Designing a nanobody against a Persicobacter N-acetyltransferase

An arginine stands on a helix of this N-acetyltransferase from Persicobacter, a long, positively charged side chain with valine, leucine and isoleucine for neighbors. Nearby strands and loops complete the site considered here. The binder is a nanobody of 114 residues. All the structures and outcomes that follow are computed predictions, and none has been tested by experiment.

The target, which may be one domain of the protein: MMEKRKIEQIHPVLCHRIRQQVMWPDQPLSFVQLDQDEEGIHHGYYTEDKLVGVLSWFFEDGKAQFRKFAVLPEFQSKGIGTELLTYGLDEMRRLSVKQVWCNARIEKSDFYTRFGLERTTERFQRKGKEYVIMRMNLT

The starting nanobody: QVQLQESGGGLVQAGGSLRLSCAASGSISDSAVMGWYRQAPGKQREFVAISEDGRTGYAGSVKGRFTISRDNAKNTVYLQMNSLEPEDTAVYYCNVFYDLRAYWGQGTQVTVSA

A model of the two together, with the target as the first chain:
């Protein structure tokens, strides 16, 4: 009936579990760890006390990059990704971040345009996937 | 189901120390992550410290002052809090993360007077 849900800052160890399961299920946990994880801000989406989605933010020169945006497959297409990114963007505005950006997989980049991110001309391949850099200035 | 019982909170003057304990009952595996969070009035609950077999992590605001330790045989996690500051005043919650689920204790009040 009523579903308890909460978004909160979490430790990156919890993000690794979701990153592996969603993005790289055949790779060890070390494959989904980022060198800067200890310096980032990590958000977790809980429904009924289960962690079902994660998003990580990293900071340099007044800009914030978000990475490793992942929602468990059985919880996708239910608005969780929208809530999680909206929450994160609100937090970046509160922190006076000037610009947000990400390395978006090309086939998923339309999702980010709905939030105001714009594709740049910068494209690249990494670990067998194609990416475009997307950016949005915050005011 | 996992049941958690915190103890060790109280009132202490700034610069003082407290040691929190949390015993977990119920069935948890070696892969469970144990830790501490805190919530001050009117604020969101925030991460304090985490223990995952052989690894520890701390929030920047407590690093160097707080130490987490874990006794796997007893399913118990401890938080040694030194050099306490008034900003450390909060309800401290024990947390277990197991099978993608978070389990929380009832919390123990820590109050640091100036």
């Amino acid at each position: 009936m009523m579903e308890k849900r909460k978004i909160e800052q979490i430790h990156p160890v919890l993000c690794h579990r979701i990153r592996q399961q969603v993005m790289w299920p055949d790779q060890p946990l070390s494959f989904v760890q980022l060198d800067q994880d200890e310096e980032g801000i990590h958000h977790g989406y809980y429904t009924e006390d289960k962690l079902v989605g994660v998003l990580s933010w990293f900071f340099e020169d007044g800009k914030a990059q978000f990475r490793k945006f992942a929602v468990l497959p059985e919880f996708q297409s239910k608005g969780i990704g929208t809530e999680l990114l909206t929450y994160g963007l609100d937090e970046m505005r509160r922190l006076s971040v000037k610009q947000v950006w990400c390395n978006a997989r090309i086939e998923k980049s339309d999702f980010y345009t709905r939030f105001g991110l714009e594709r740049t001309t910068e494209r690249f391949q990494r670990k067998g996937k194609e990416y475009v850099i997307m950016r949005m200035n915050l005011t | 189901q996992v049941q958690l019982q915190e103890s060790g909170g109280g009132l202490v003057q700034a610069g003082g120390s407290l040691r929190l304990s949390c015993a977990a009952s119920g069935s948890i595996s070696d892969s469970a992550v144990m830790g501490w969070y805190r919530q001050a009035p009117g604020k969101q609950r925030e991460f304090v410290a985490i223990s995952e077999d052989g690894r520890t992590g701390y929030a920047g605001s407590v690093k160097g002052r707080f130490t987490i330790s874990r006794d796997n045989a007893k399913n118990t996690v401890y938080l040694q809090m030194n050099s306490l500051e008034p900003e450390d005043t909060a309800v401290y919650y024990c947390n277990v993360f197991y099978d993608l689920r978070a389990y929380w204790g009832q919390g123990t009040q820590v109050t640091v007077s100036a």

Residues are numbered sequentially along each chain, with no antibody numbering scheme. Each variant carries one nanobody mutation and is compared with the parent sequence, the best design up to that point. The starting nanobody has no reliably predicted position on the target.

1. The first variant changes glutamate 52 to aspartate in CDR2, and its predicted affinity rises above that of the parent sequence. The nanobody now takes up a defined position, with Asp52 resting against target Val13 and forming a salt bridge with the helix arginine, Arg17. Both acids carry the same charge, so the shorter side chain presumably places it better. This variant becomes the parent sequence.

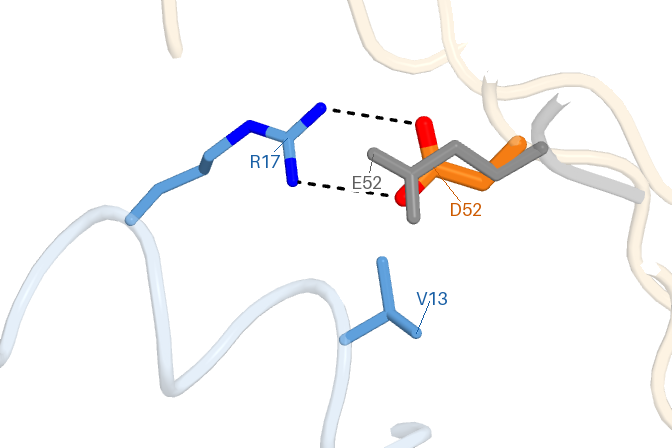
Glutamate 52 to aspartate beside target Val13 and Arg17, with the old side chain gray, the new one orange and target residues blue. These views use one predicted model apiece and draw its polar contacts as dashes; the text goes by what most predictions agree on, which may be fewer bonds.

2. Bearing the mutation of aspartate 52 to asparagine, the nanobody is predicted to bind less strongly. Aspartate touches target Val13 and pairs with Arg17, whereas the asparagine variant cannot be placed reliably. Asparagine is nearly the same size but neutral, which suggests that the charge matters as well as the length. Asp52 stays.

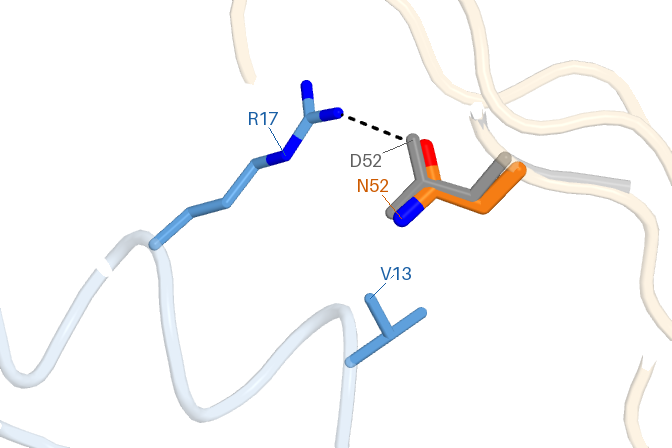
Aspartate 52 to asparagine, with target Val13 and Arg17.

3. The nanobody with leucine 100 changed to tryptophan, in CDR3, is expected to bind far less avidly than the parent sequence. Leu100 lies against target Ile18 and Lys50, and its backbone forms a hydrogen bond with that of target Leu51. With tryptophan, no dependable binding arrangement emerges. The double ring may be too bulky for this space between helix and strand, and leucine is retained.

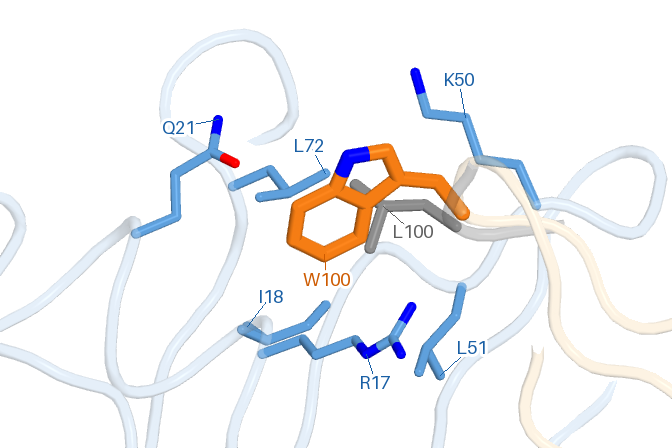
Leucine 100 to tryptophan, with target Arg17, Ile18, Gln21, Lys50, Leu51 and Leu72.

4. Changing leucine 100 to aspartate sends the predicted affinity far below that of the parent sequence. Again the nanobody's position becomes uncertain. Aspartate offers little nonpolar surface to replace leucine's contacts with target Ile18 and Lys50, and a charge is costly to shield from water. The position appears to need hydrophobic character as well as a suitable size, so Leu100 remains.

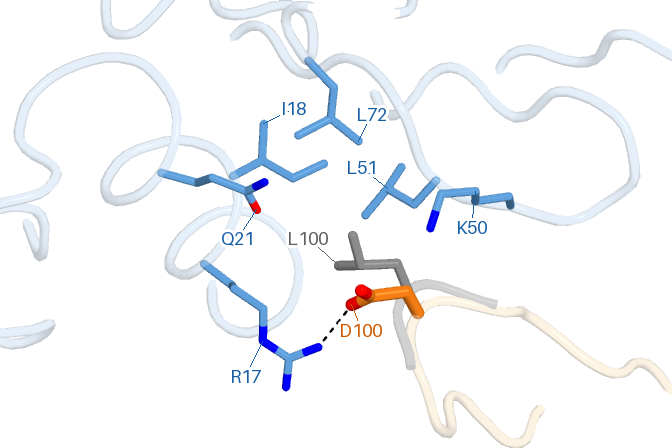
Leucine 100 to aspartate, with target Arg17, Ile18, Gln21, Lys50, Leu51 and Leu72.

5. With the CDR3 mutation of phenylalanine 97 to tyrosine, the nanobody binds far less strongly in the prediction. Phe97 nestles among target Leu14, Arg17 and Leu51, but the tyrosine variant has no well-defined placement. Tyrosine adds only a hydroxyl group, which may find neither room nor a hydrogen-bonding partner in these largely nonpolar surroundings. Phenylalanine is kept.

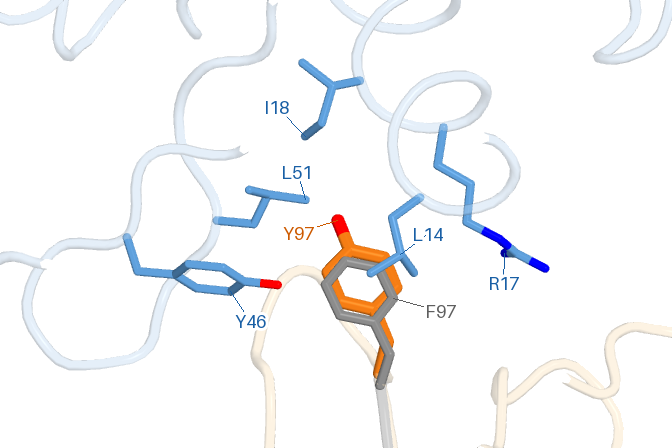
Phenylalanine 97 to tyrosine, with target Leu14, Arg17, Ile18, Tyr46 and Leu51.

6. The nanobody with threonine 56 changed to leucine, in CDR2, is expected to bind about as avidly as the parent sequence. Neither side chain makes a lasting contact with the target. Extra hydrophobic surface presumably earns nothing when it has no partner, and the mutation is not carried forward.

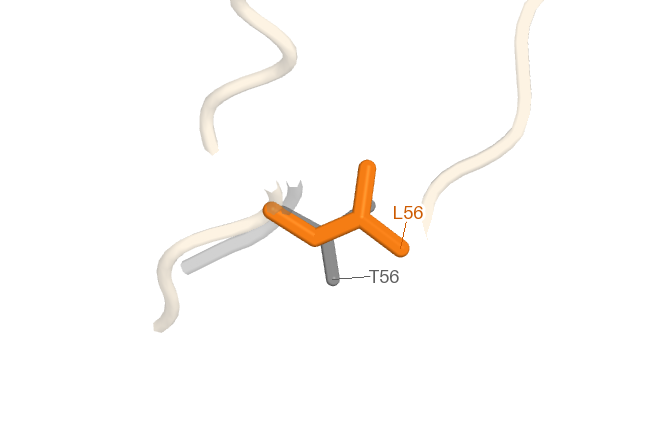
Threonine 56 to leucine, with no target residue close enough to be drawn.

7. For the variant that changes phenylalanine 97 to tryptophan, predicted affinity sinks far below that of the parent sequence. The arrangement that seats Phe97 against target Leu14, Arg17 and Leu51 gives way to an uncertain one. Tyrosine and tryptophan are both larger than phenylalanine and both add a polar group, so crowding, polarity or both could be responsible. Phe97 stays.

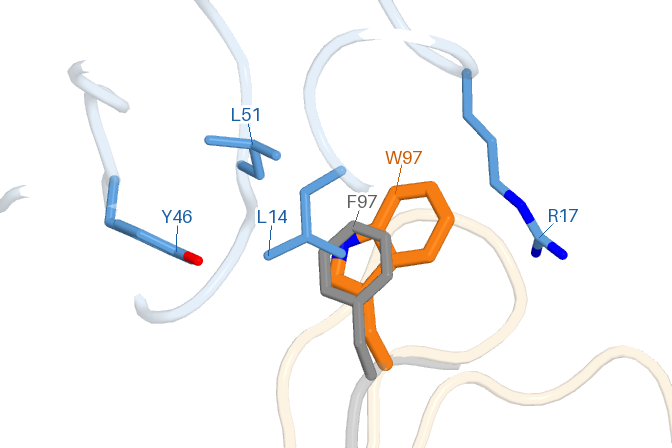
Phenylalanine 97 to tryptophan, with target Leu14, Arg17, Tyr46 and Leu51.

8. Bearing the CDR2 mutation of glycine 57 to tyrosine, the nanobody is predicted to bind far more strongly. Glycine has no side chain and makes no persistent contact, while the tyrosine ring lies against target His11 and Val13. In CDR3, Leu100 also gains contacts with target Arg17 and Leu72. The ring probably covers surface that was unused and may settle the whole nanobody more closely onto the site. This variant becomes the parent sequence.

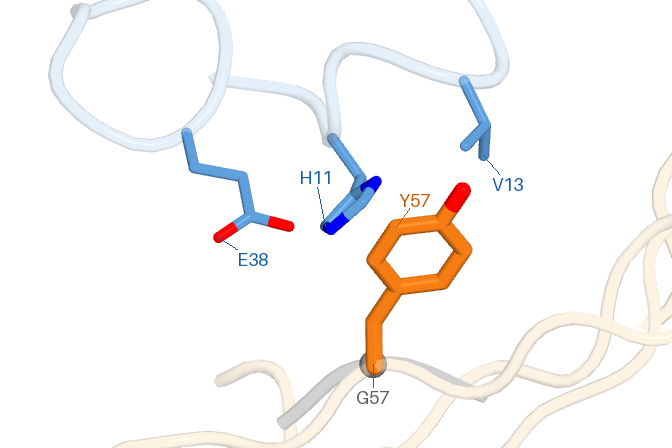
Glycine 57 to tyrosine, with target His11, Val13 and Glu38.

9. With Tyr57 in place, the nanobody with aspartate 52 changed to asparagine is expected to bind far less avidly than the parent sequence. This time the complex can be inspected. Asn52 touches target Val13 and forms a hydrogen bond with Arg17, but the salt bridge is gone, as is the contact between the nanobody's Leu100 and that arginine. A neutral hydrogen bond seems a poor substitute for the charge pair, and Asp52 is retained.

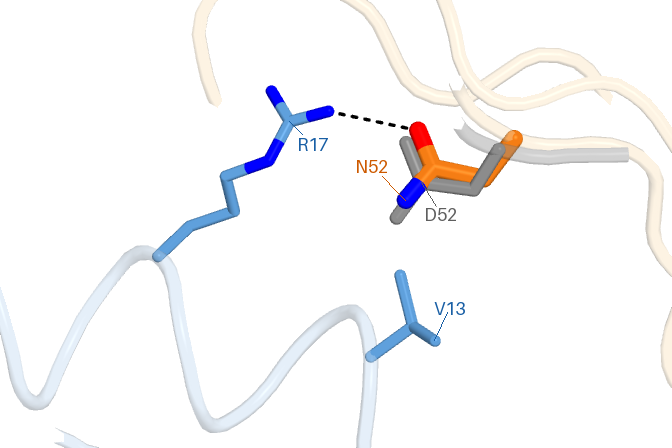
Aspartate 52 to asparagine in the Tyr57 background, with target Val13 and Arg17.

10. When the mutation is tyrosine 57 to phenylalanine, predicted affinity stays about level with that of the parent sequence. Phenylalanine meets target His11 and Val13 just as tyrosine does. The benefit at this position therefore seems to come from the ring, with little owed to the hydroxyl group. The parent sequence keeps Tyr57.

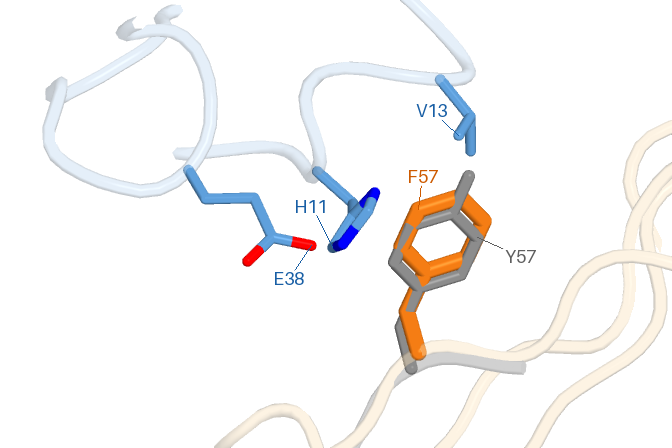
Tyrosine 57 to phenylalanine, with target His11, Val13 and Glu38.

11. With the CDR3 mutation of arginine 101 to tryptophan, the nanobody binds less strongly in the prediction. Arg101 donates a hydrogen bond to the backbone of target Glu48 and lies along target Lys50. Tryptophan still touches Lys50 and adds a contact with Asp49, but it loses the hydrogen bond. On this charged turn of the target, a flexible hydrogen-bond donor is apparently worth more than a broad ring. Arg101 stays.

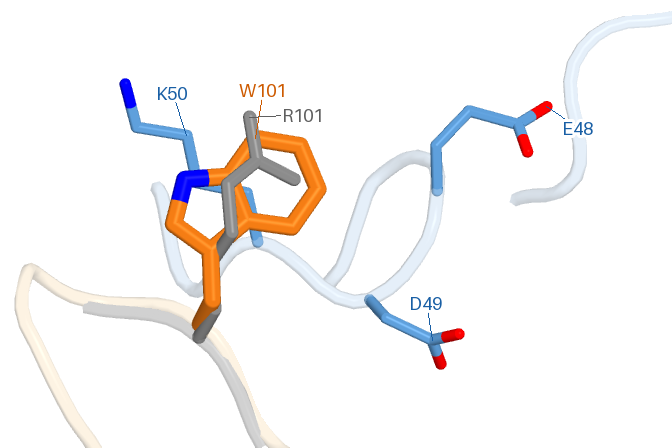
Arginine 101 to tryptophan, with target Glu48, Asp49 and Lys50.

12. The nanobody with alanine 102 changed to arginine, also in CDR3, is expected to bind more avidly than the parent sequence. Alanine contributes only a backbone hydrogen bond to the backbone of target Asp49. Arginine preserves that bond, rests against target Tyr46 and Asp49, and forms salt bridges with Glu8 and Asp49. The nanobody's framework residues Arg45 and Trp104 also come into contact with target Met2. A long, positive side chain seems well matched to this acidic patch, and the variant becomes the parent sequence.

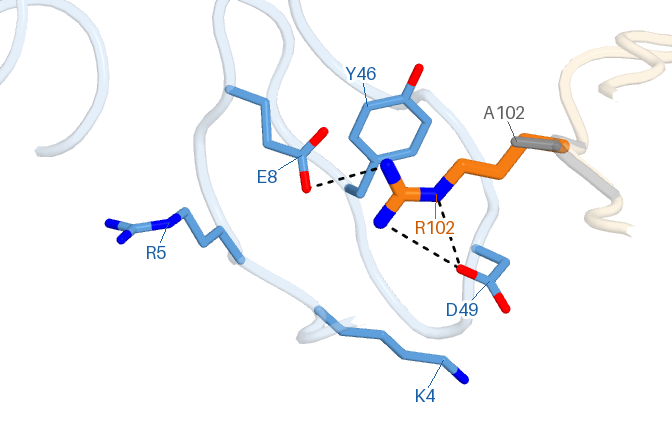
Alanine 102 to arginine, with target Lys4, Arg5, Glu8, Tyr46 and Asp49.

13. With Arg102 present, changing tyrosine 57 to phenylalanine leaves the predicted affinity about level with that of the parent sequence. Either ring lies against target His11 and Val13, so the hydroxyl group looks dispensable in this background too. Tyr57 is carried forward.

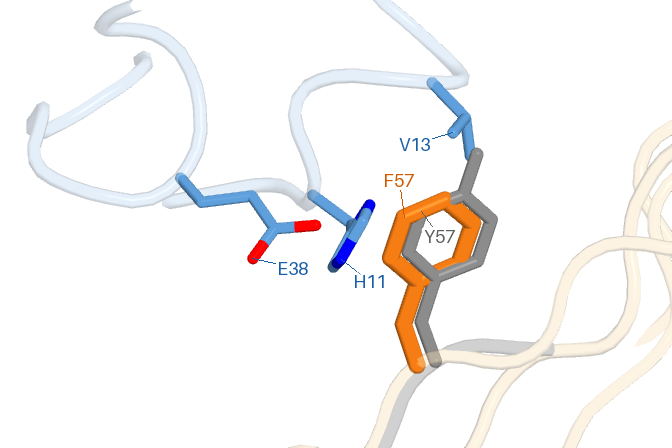
Tyrosine 57 to phenylalanine in the Arg102 background, with target His11, Val13 and Glu38.

14. Bearing the mutation of arginine 102 to valine, the nanobody is predicted to bind less strongly. Valine still touches target Tyr46 and Asp49 and keeps the backbone hydrogen bond, but it cannot form the salt bridges with Glu8 and Asp49. The framework contacts with target Met2 disappear, and Leu100 parts from target Arg17. The comparison suggests that arginine's advantage lies in its charge and reach, beyond simply filling space. Arg102 is retained.

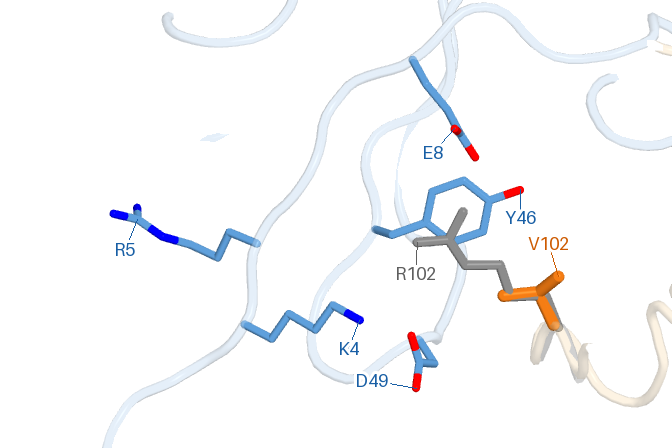
Arginine 102 to valine, with target Lys4, Arg5, Glu8, Tyr46 and Asp49.

15. The nanobody with leucine 100 changed to glutamate is expected to bind less avidly than the parent sequence. Glutamate keeps the backbone hydrogen bond to target Leu51 and the contact with Lys50, and it adds a salt bridge with Lys50 and a hydrogen bond to Gln21. However, it gives up leucine's contacts with target Arg17, Ile18 and Leu72 and brings its charge close to target Glu74. The framework also loses touch with target Met2. The new polar bonds apparently do not repay the lost hydrophobic fit, so Leu100 stays.

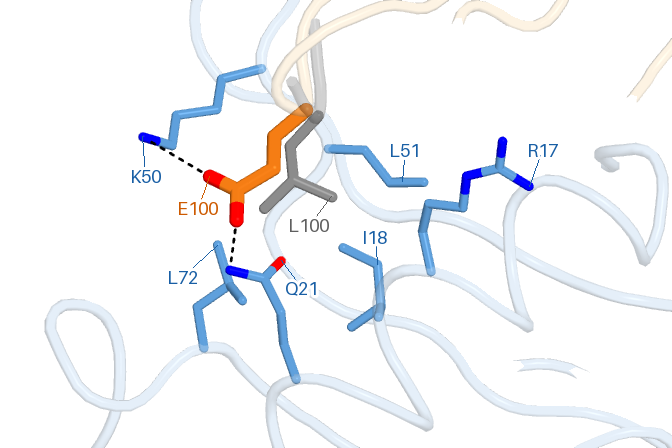
Leucine 100 to glutamate, with target Arg17, Ile18, Gln21, Lys50, Leu51 and Leu72.

16. For the variant that changes valine 33 to isoleucine, in CDR1, predicted affinity remains about level with that of the parent sequence. Valine touches target Val13, and the longer isoleucine also reaches Leu14 and Arg17. Meanwhile the nanobody's Ile50 gains a contact with target Val13, and Asp52 loses its own. These shifts may offset one another, a reminder that more contacts need not mean a better design. Val33 is kept.

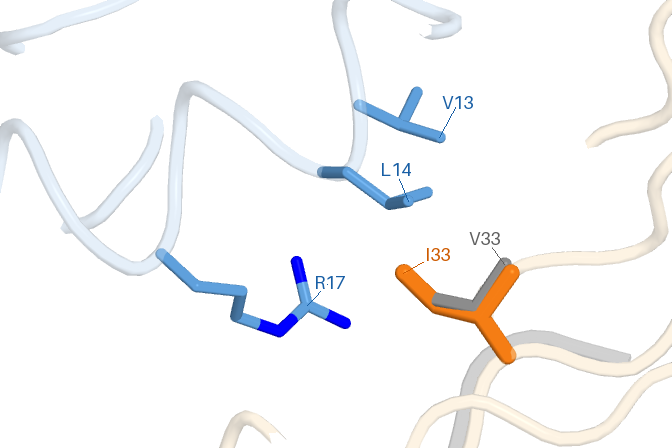
Valine 33 to isoleucine, with target Val13, Leu14 and Arg17.

17. With the CDR2 mutation of isoleucine 50 to proline, the nanobody binds far less strongly in the prediction. Both residues touch target His11, so the local contacts do not explain the loss. Farther away, the nanobody's Arg45 and Trp104 separate from target Met2. Proline restricts the backbone and lacks an amide hydrogen, so it may distort the strand leading into the CDR2 loop. Ile50 stays.

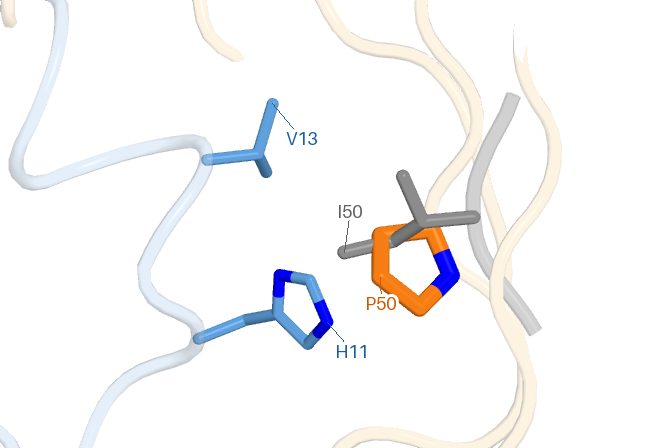
Isoleucine 50 to proline, with target His11 and Val13.

The best design overall is the variant from paragraph 12, which combines glutamate 52 to aspartate, glycine 57 to tyrosine and alanine 102 to arginine. It is predicted to bind far more strongly than the starting nanobody, and its interface is modelled with confidence.

The final sequence: QVQLQESGGGLVQAGGSLRLSCAASGSISDSAVMGWYRQAPGKQREFVAISDDGRTYYAGSVKGRFTISRDNAKNTVYLQMNSLEPEDTAVYYCNVFYDLRRYWGQGTQVTVSA

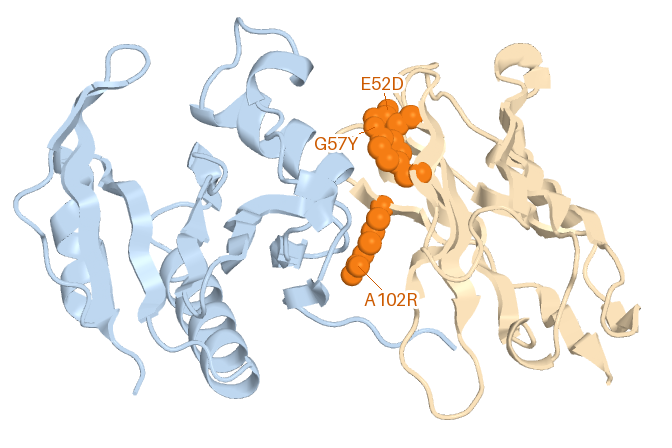
The whole final complex, with the target pale blue, the nanobody pale orange and the side chains that differ from the start shown as orange spheres.

Against this target, the predictions favor a hydrophobic center flanked by well-placed charges. In the center, the nanobody's Phe97 and Leu100 cover target Leu14, Ile18, Leu51 and Leu72 and lie against Arg17. On one side, position 52 calls for a short acid to pair with target Arg17, and position 57 for an aromatic ring, tyrosine or phenylalanine, over target His11 and Val13. On the other, arginine is favored at 102 to engage target Glu8 and Asp49, and at 101 to bond with the backbone of target Glu48. Backbone hydrogen bonds from positions 100 and 102 fasten CDR3 to the target, while the framework lies against target Met2 and His11. Position 33 accepts valine or isoleucine, and position 56 accepts threonine or leucine.

The predictions disfavor larger or more polar rings at 97, tryptophan or an acid at 100, tryptophan at 101 and proline at 50. They also warn against giving up the charge at 52 or 102, even when the replacement still touches the target.